Point mutations in a minibinder against isopentenyl-diphosphate Delta-isomerase

This site on isopentenyl-diphosphate Delta-isomerase from spider mites (Tetranychidae) presents a chemically mixed surface: acidic side chains, an arginine, aromatic rings and exposed backbone. A helical, 78-residue minibinder has to accommodate both signs of charge while fitting against the nonpolar groups. All structures and outcomes described here are computed predictions, not experimental measurements.

Target sequence: MSFPVEMKPITSIASQPIATDQEEALMNEICITVNEDDMAIGSRTKRDCHLMDNIDKGLLHRAFSVLLFNKKGEFLLTQRASSKVTFPNYYTNACCSHPLFTPLEKEEKDGLGVRRAAQRKLFQELGIEPNTITLEDIKYITRILYKSPSSGLWGEHELDYILIVHKDVELKPNPNEVRHAVFLGKDDLRPFLEGWPISPWFQLIHDRFLYNYWDNLNNLEKFKDHKTIHKFV

Starting binder: ETLFEAAQRIAAQGLTSEQIIDLQPAVRVITVQRLRRVREAGGPDAEARMASHMRESRRTLRYLRAELERAIAEEAAQ

Initially, Glu18 and Asp22 on binder helix 2 pair with target Arg179, while the rest of that helix and part of helix 3 lie mainly along target Asp188 to Trp196. Each candidate adds one mutation to the baseline, meaning the best design so far.

1. Leu3Met alters a helix 1 residue with no stable target contact. Under this variant, interaction with the target is predicted to be essentially unaffected. Met3 also lacks a partner, although the binder shifts and its Ile21 meets target Ile10. The starting design remains the baseline.

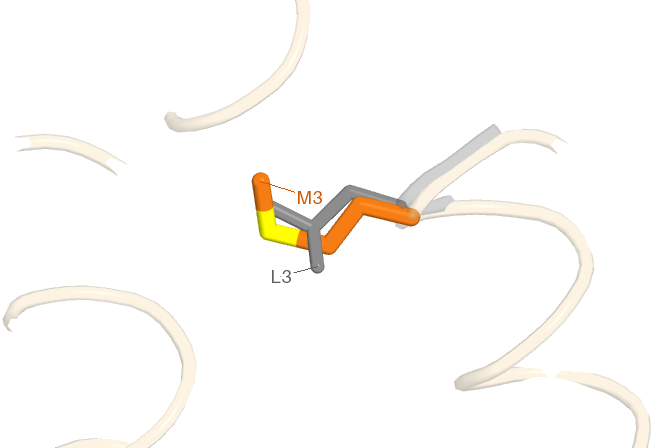
Leu3Met, with the old binder overlaid on the new pose, the old side chain gray and the new orange; target residues, blue in other close-ups, are too distant to appear. In every panel, a dashed line is a polar contact in that particular model; the discussion ignores those that don't recur across predictions.

2. Gln24Asn shortens a helix 2 amide that rests against target Trp196. In this binder, the mutation is predicted to boost binding, and it enters the baseline. Asn24 still touches Trp196 while the binder repositions. The shorter side chain may allow a better fit, but the contact alone does not explain the gain.

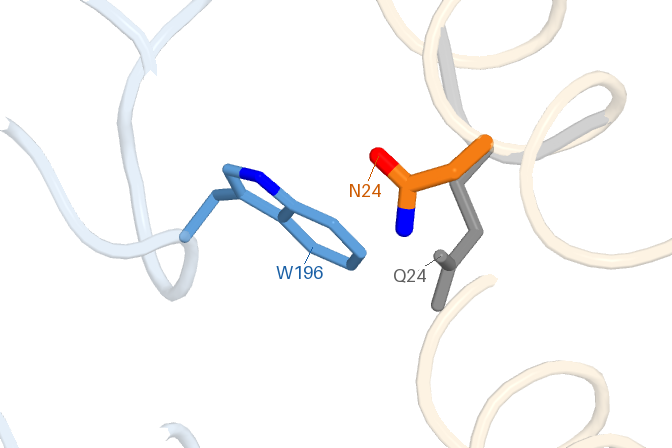
Gln24Asn beside target Trp196, with the old binder overlaid on the new pose.

3. Arg58Glu reverses the charge of a helix 3 residue that forms a salt bridge with target Glu194. This form is predicted to perform far worse than the baseline. Glu58 holds no lasting contact, suggesting that the lost charge pairing is important.

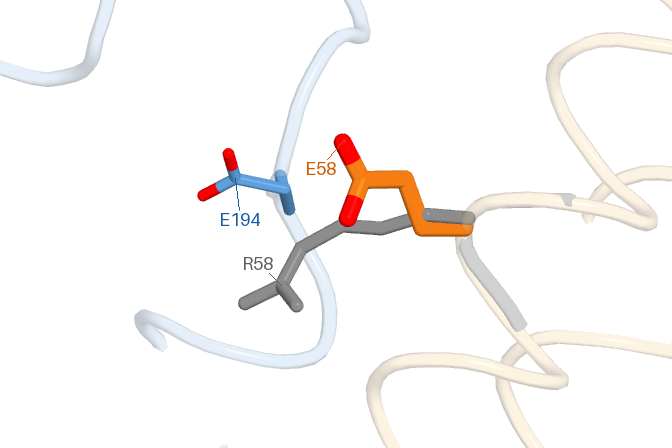
Arg58Glu with target Glu194.

4. Arg65His replaces a helix 3 residue that, in the current baseline, hydrogen-bonds to the backbone of target Glu6 and lies against Met7. Predicted binding is about unchanged, and the baseline stands. His65 contacts target Met7 and Lys8, which may offset the missing hydrogen bond.

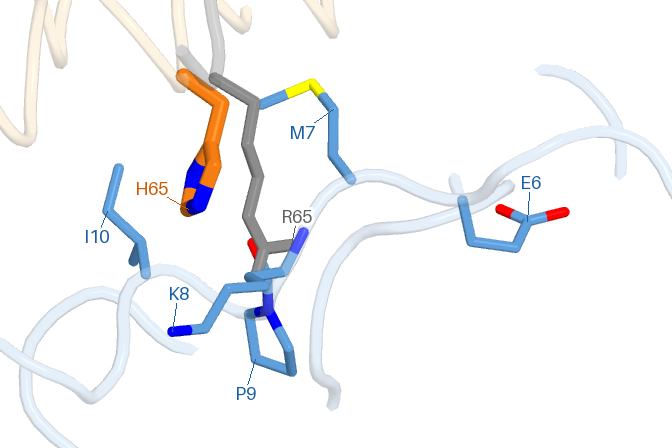
Arg65His with target Glu6 through Ile10.

5. Arg28Tyr places an aromatic ring on helix 2, where arginine rests against target Phe192 and hydrogen-bonds to the backbone of Phe192 and Glu194. The variant is predicted to be strongly affinity-lowering. No reliable bound arrangement emerges, plausibly because tyrosine cannot reproduce the way a guanidinium group donates hydrogen bonds to neighbouring carbonyls.

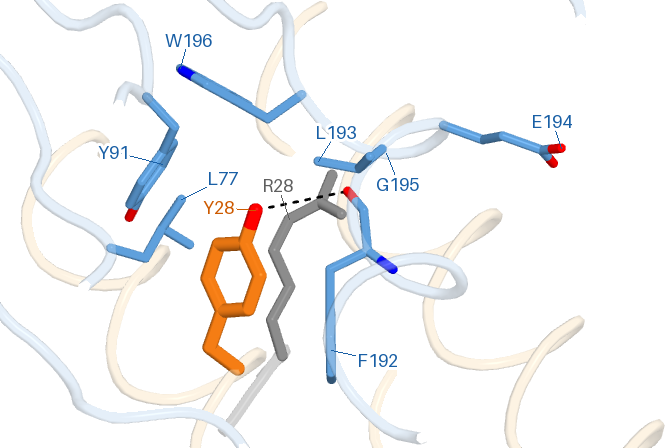
Arg28Tyr among target residues including Tyr91, Phe192, Glu194 and Trp196.

6. Arg36Glu reverses a helix 2 charge that pairs with target Asp188. Under this variant, interaction is expected to be heavily disfavoured. Glu36 lies near Asp188 and the binder moves. Repulsion between the carboxylates probably outweighs new packing of binder Val32 and Arg58 against target Leu184 and Glu194, respectively.

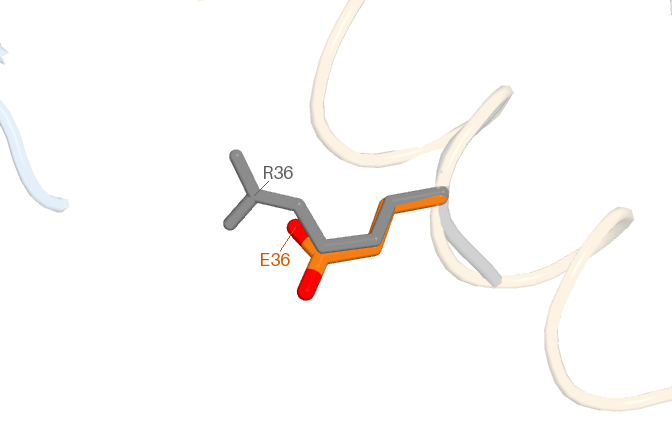
Arg36Glu, with the old binder overlaid on the new pose and no target residue drawn.

7. Arg58Tyr exchanges the helix 3 partner of target Glu194 for a neutral aromatic residue. The mutation sharply reduces predicted binding. Tyr58 only grazes target Glu6, and binder Arg65 gains a hydrogen bond to the backbone of target Lys8. Since neutral and acidic replacements both fare badly, loss of the salt bridge is the likely common cause.

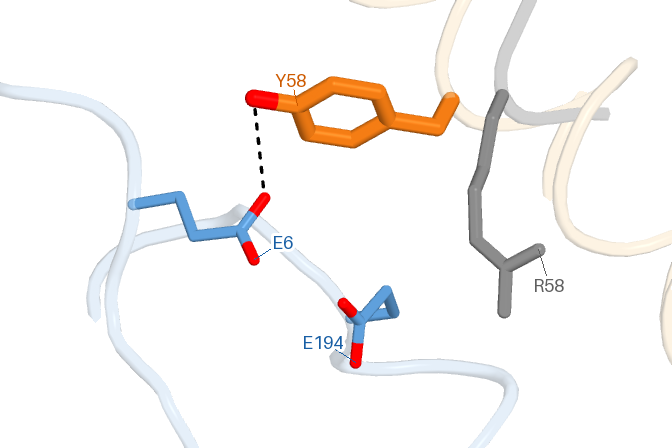
Arg58Tyr with target Glu6 and Glu194.

8. Arg28Leu substitutes an aliphatic side chain for the helix 2 arginine that engages the backbone of target Phe192 and Glu194. In the prediction, this form performs far worse than the baseline. As with tyrosine, the binder cannot be placed with confidence, suggesting that nonpolar bulk is no substitute for arginine's hydrogen bonds.

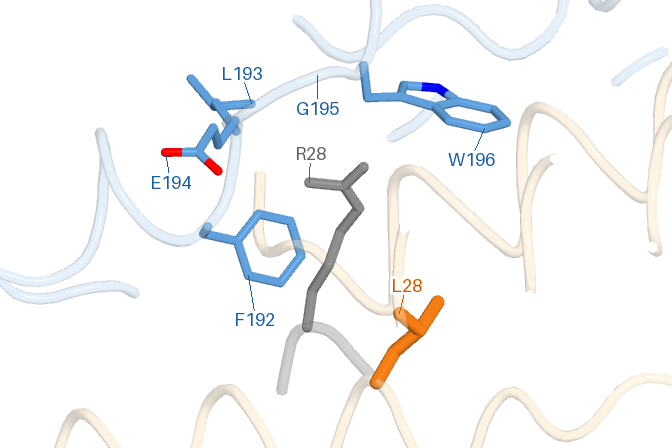
Arg28Leu, overlaid on the earlier design's pose, with target Phe192 through Trp196.

9. Leu35Ala trims a helix 2 side chain that covers target Pro191. Computed binding is weakened relative to the baseline. Ala35 makes no persistent contact, and binder Met54 also loses Pro191, although binder Arg58 gains packing against target Glu194. Leucine thus appears to hold together a small hydrophobic patch around the proline ring.

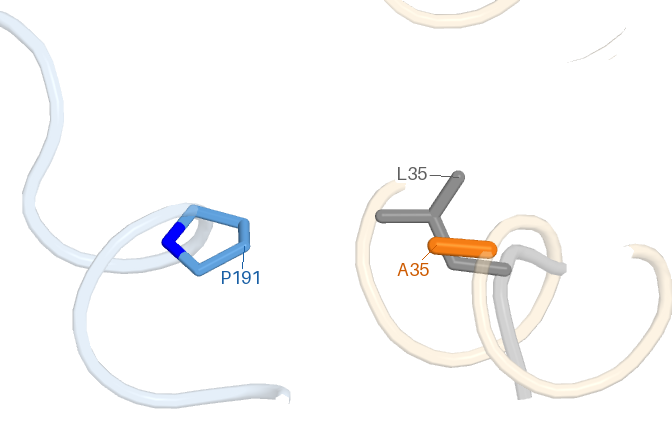
Leu35Ala with target Pro191.

10. Pro25Thr replaces a helix 2 proline that sits against target His180. The variant is predicted to be affinity-enhancing and becomes the baseline, retaining Gln24Asn. Thr25 keeps the His180 contact and hydrogen-bonds to target Gln79 and Tyr91. Binder Ile21, Arg28 and Arg36 gain packing against target Trp196, Tyr91 and Asp188, respectively. The hydroxyl probably satisfies polar groups that proline cannot, and removing proline may also ease the helix geometry.

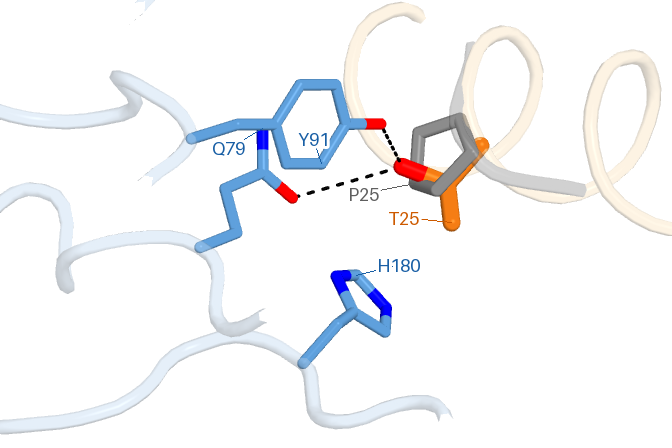
Pro25Thr with target Gln79, Tyr91 and His180.

11. Arg65Gln removes the charge from a helix 3 residue now resting on target Met7. Interaction is expected to be largely unaffected, so the baseline is kept. Gln65 merely brushes target Ile10, while binder Leu61 takes up contact with Met7. Together with the histidine result, this suggests that arginine is dispensable here.

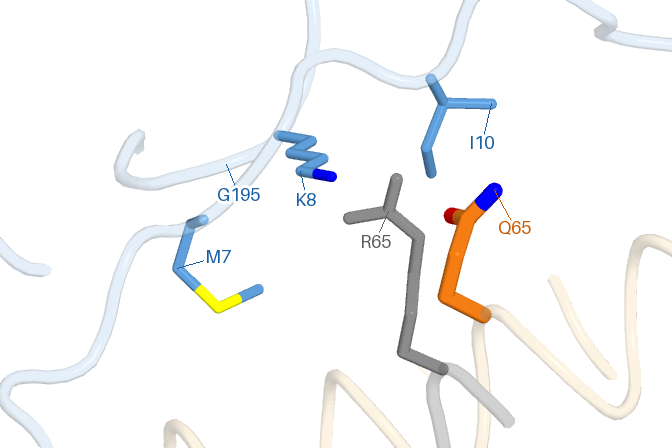
Arg65Gln with target Met7, Lys8, Ile10 and Gly195.

12. Ile72Ser puts a small polar residue on helix 3, where isoleucine scarcely reaches target Ile10. The mutation does not appreciably alter modelled binding and is not retained. Ser72 contacts target Ser12 and hydrogen-bonds to its backbone. At the interface edge, such a bond may do little more than replace one to water.

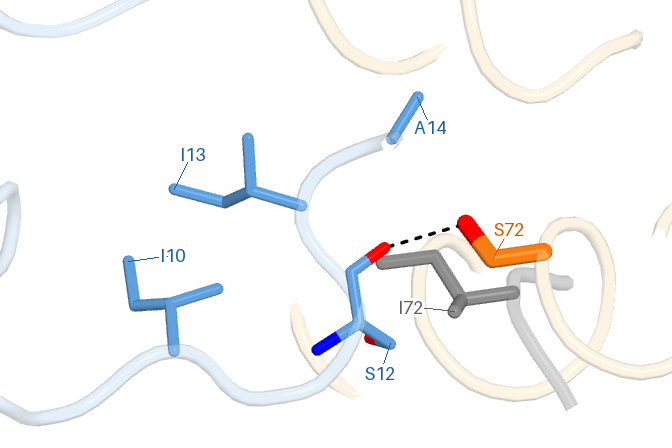
Ile72Ser with target Ile10, Ser12, Ile13 and Ala14.

13. Glu18Asp shortens a helix 2 acid that holds target Arg179 through a salt bridge and a backbone hydrogen bond. This form is predicted to perform on a par with the baseline, which stays in place. Asp18 preserves both interactions, so side-chain length seems to matter little.

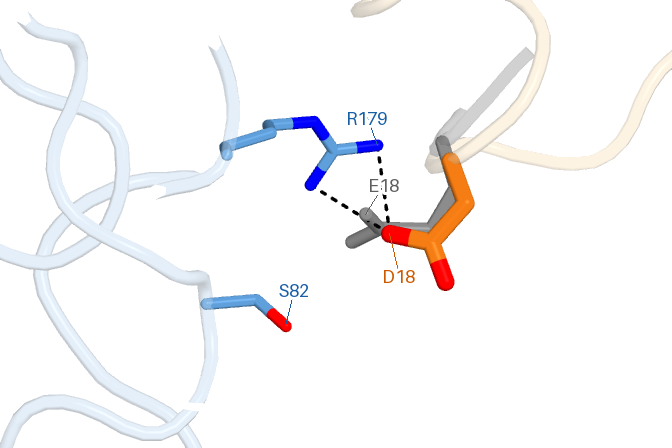
Glu18Asp with target Ser82 and Arg179.

14. Glu18Arg makes the same partner of target Arg179 positively charged. Predicted binding is weaker than that of the baseline. Arg18 keeps the backbone hydrogen bond, touches target Ile13 and hydrogen-bonds to Ser82, but brings its charge close to Arg179. Trading attraction for repulsion probably costs more than the new contacts return.

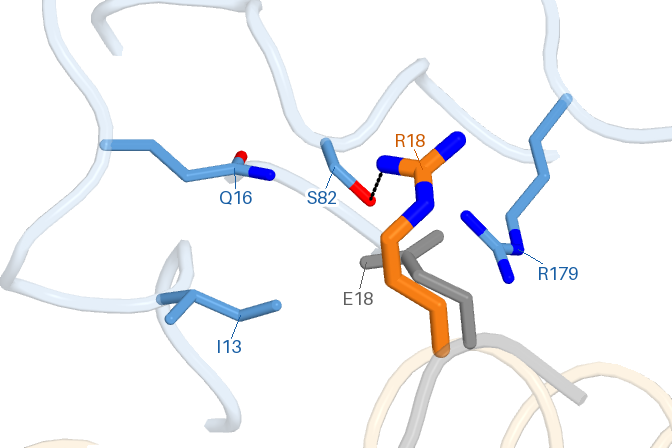
Glu18Arg with target Ile13, Gln16, Ser82 and Arg179.

15. Arg39Lys changes a helix 2 residue that leans on target Asp187 and pairs with Asp188. The variant is modelled as affinity-preserving and is not carried forward. Lys39 bridges to Asp187 instead, binder Asn24 hydrogen-bonds to target Tyr91, and binder Val32 meets target Leu184. Either cation apparently suits this acidic patch.

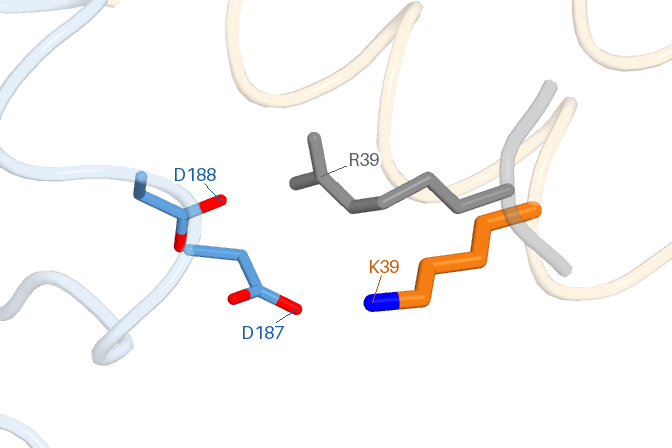
Arg39Lys with target Asp187 and Asp188.

16. Leu68Phe enlarges a helix 3 side chain that lies against target Trp196. Under this variant, predicted interaction is about the same, and the baseline holds. The binder shifts, leaving Phe68 in only glancing contact with target Ile10 and Ile13. The leucine contact therefore seems inessential.

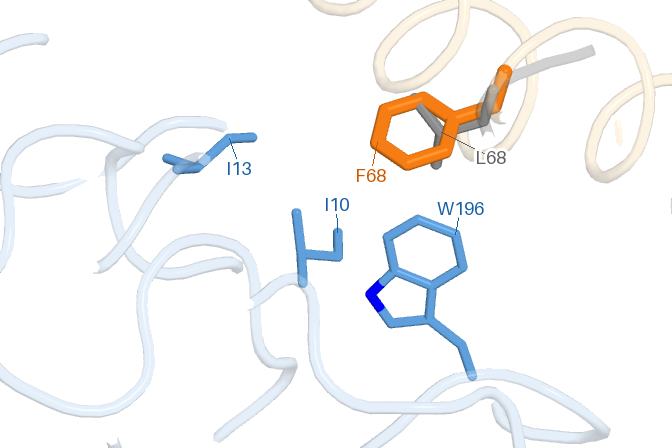
Leu68Phe with target Ile10, Ile13 and Trp196, the old binder overlaid on the new pose.

17. Arg36Ile introduces a branched nonpolar residue on helix 2, where arginine now forms salt bridges with target Glu74 and Asp188. The mutation leaves computed binding about level and is not adopted. Ile36 retains packing against Asp188 without the bridges. Binder Thr25 loses its hydrogen bond to target Gln79, and binder Arg28 and Arg39 lose packing against target Tyr91 and Asp187, respectively. This tolerance suggests that the Arg36Glu penalty, though seen on an earlier baseline, comes mainly from repulsion.

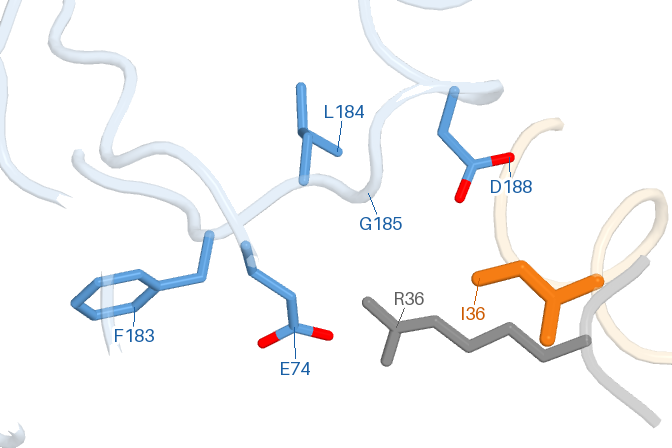
Arg36Ile with target residues including Glu74, Leu184 and Asp188.

The best design overall carries Gln24Asn and Pro25Thr and is predicted to bind far better than the starting binder.

Final binder: ETLFEAAQRIAAQGLTSEQIIDLNTAVRVITVQRLRRVREAGGPDAEARMASHMRESRRTLRYLRAELERAIAEEAAQ

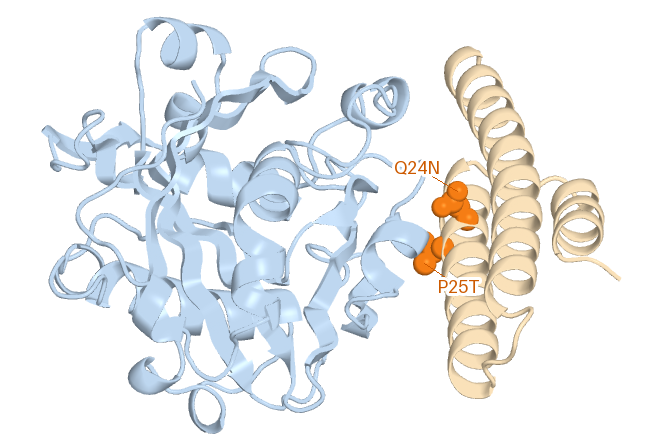
The final complex, with the target pale blue, the binder pale orange and the mutated side chains, Asn24 and Thr25, as orange spheres.

For this target, the predictions favour a binder with arginine at position 28 to engage the backbone of target Phe192 and Glu194, arginine at 58 to pair with the Glu194 side chain, and leucine at 35 to cover target Pro191. They prefer asparagine to glutamine at 24, beside target Trp196, and threonine to proline at 25, within hydrogen-bonding reach of target Gln79 and Tyr91. Either acid at binder position 18 suits target Arg179, and either arginine or lysine at 39 suits the target's Asp187 and Asp188 patch. Binder positions 3, 65, 68 and 72 tolerate the replacements tried, and 36 accepts isoleucine. The changes predicted to be worth avoiding are replacing binder Arg28 or Arg58, trimming Leu35 to alanine, and setting like charges together, whether an acid at 36 near target Asp188 or an arginine at 18 near target Arg179.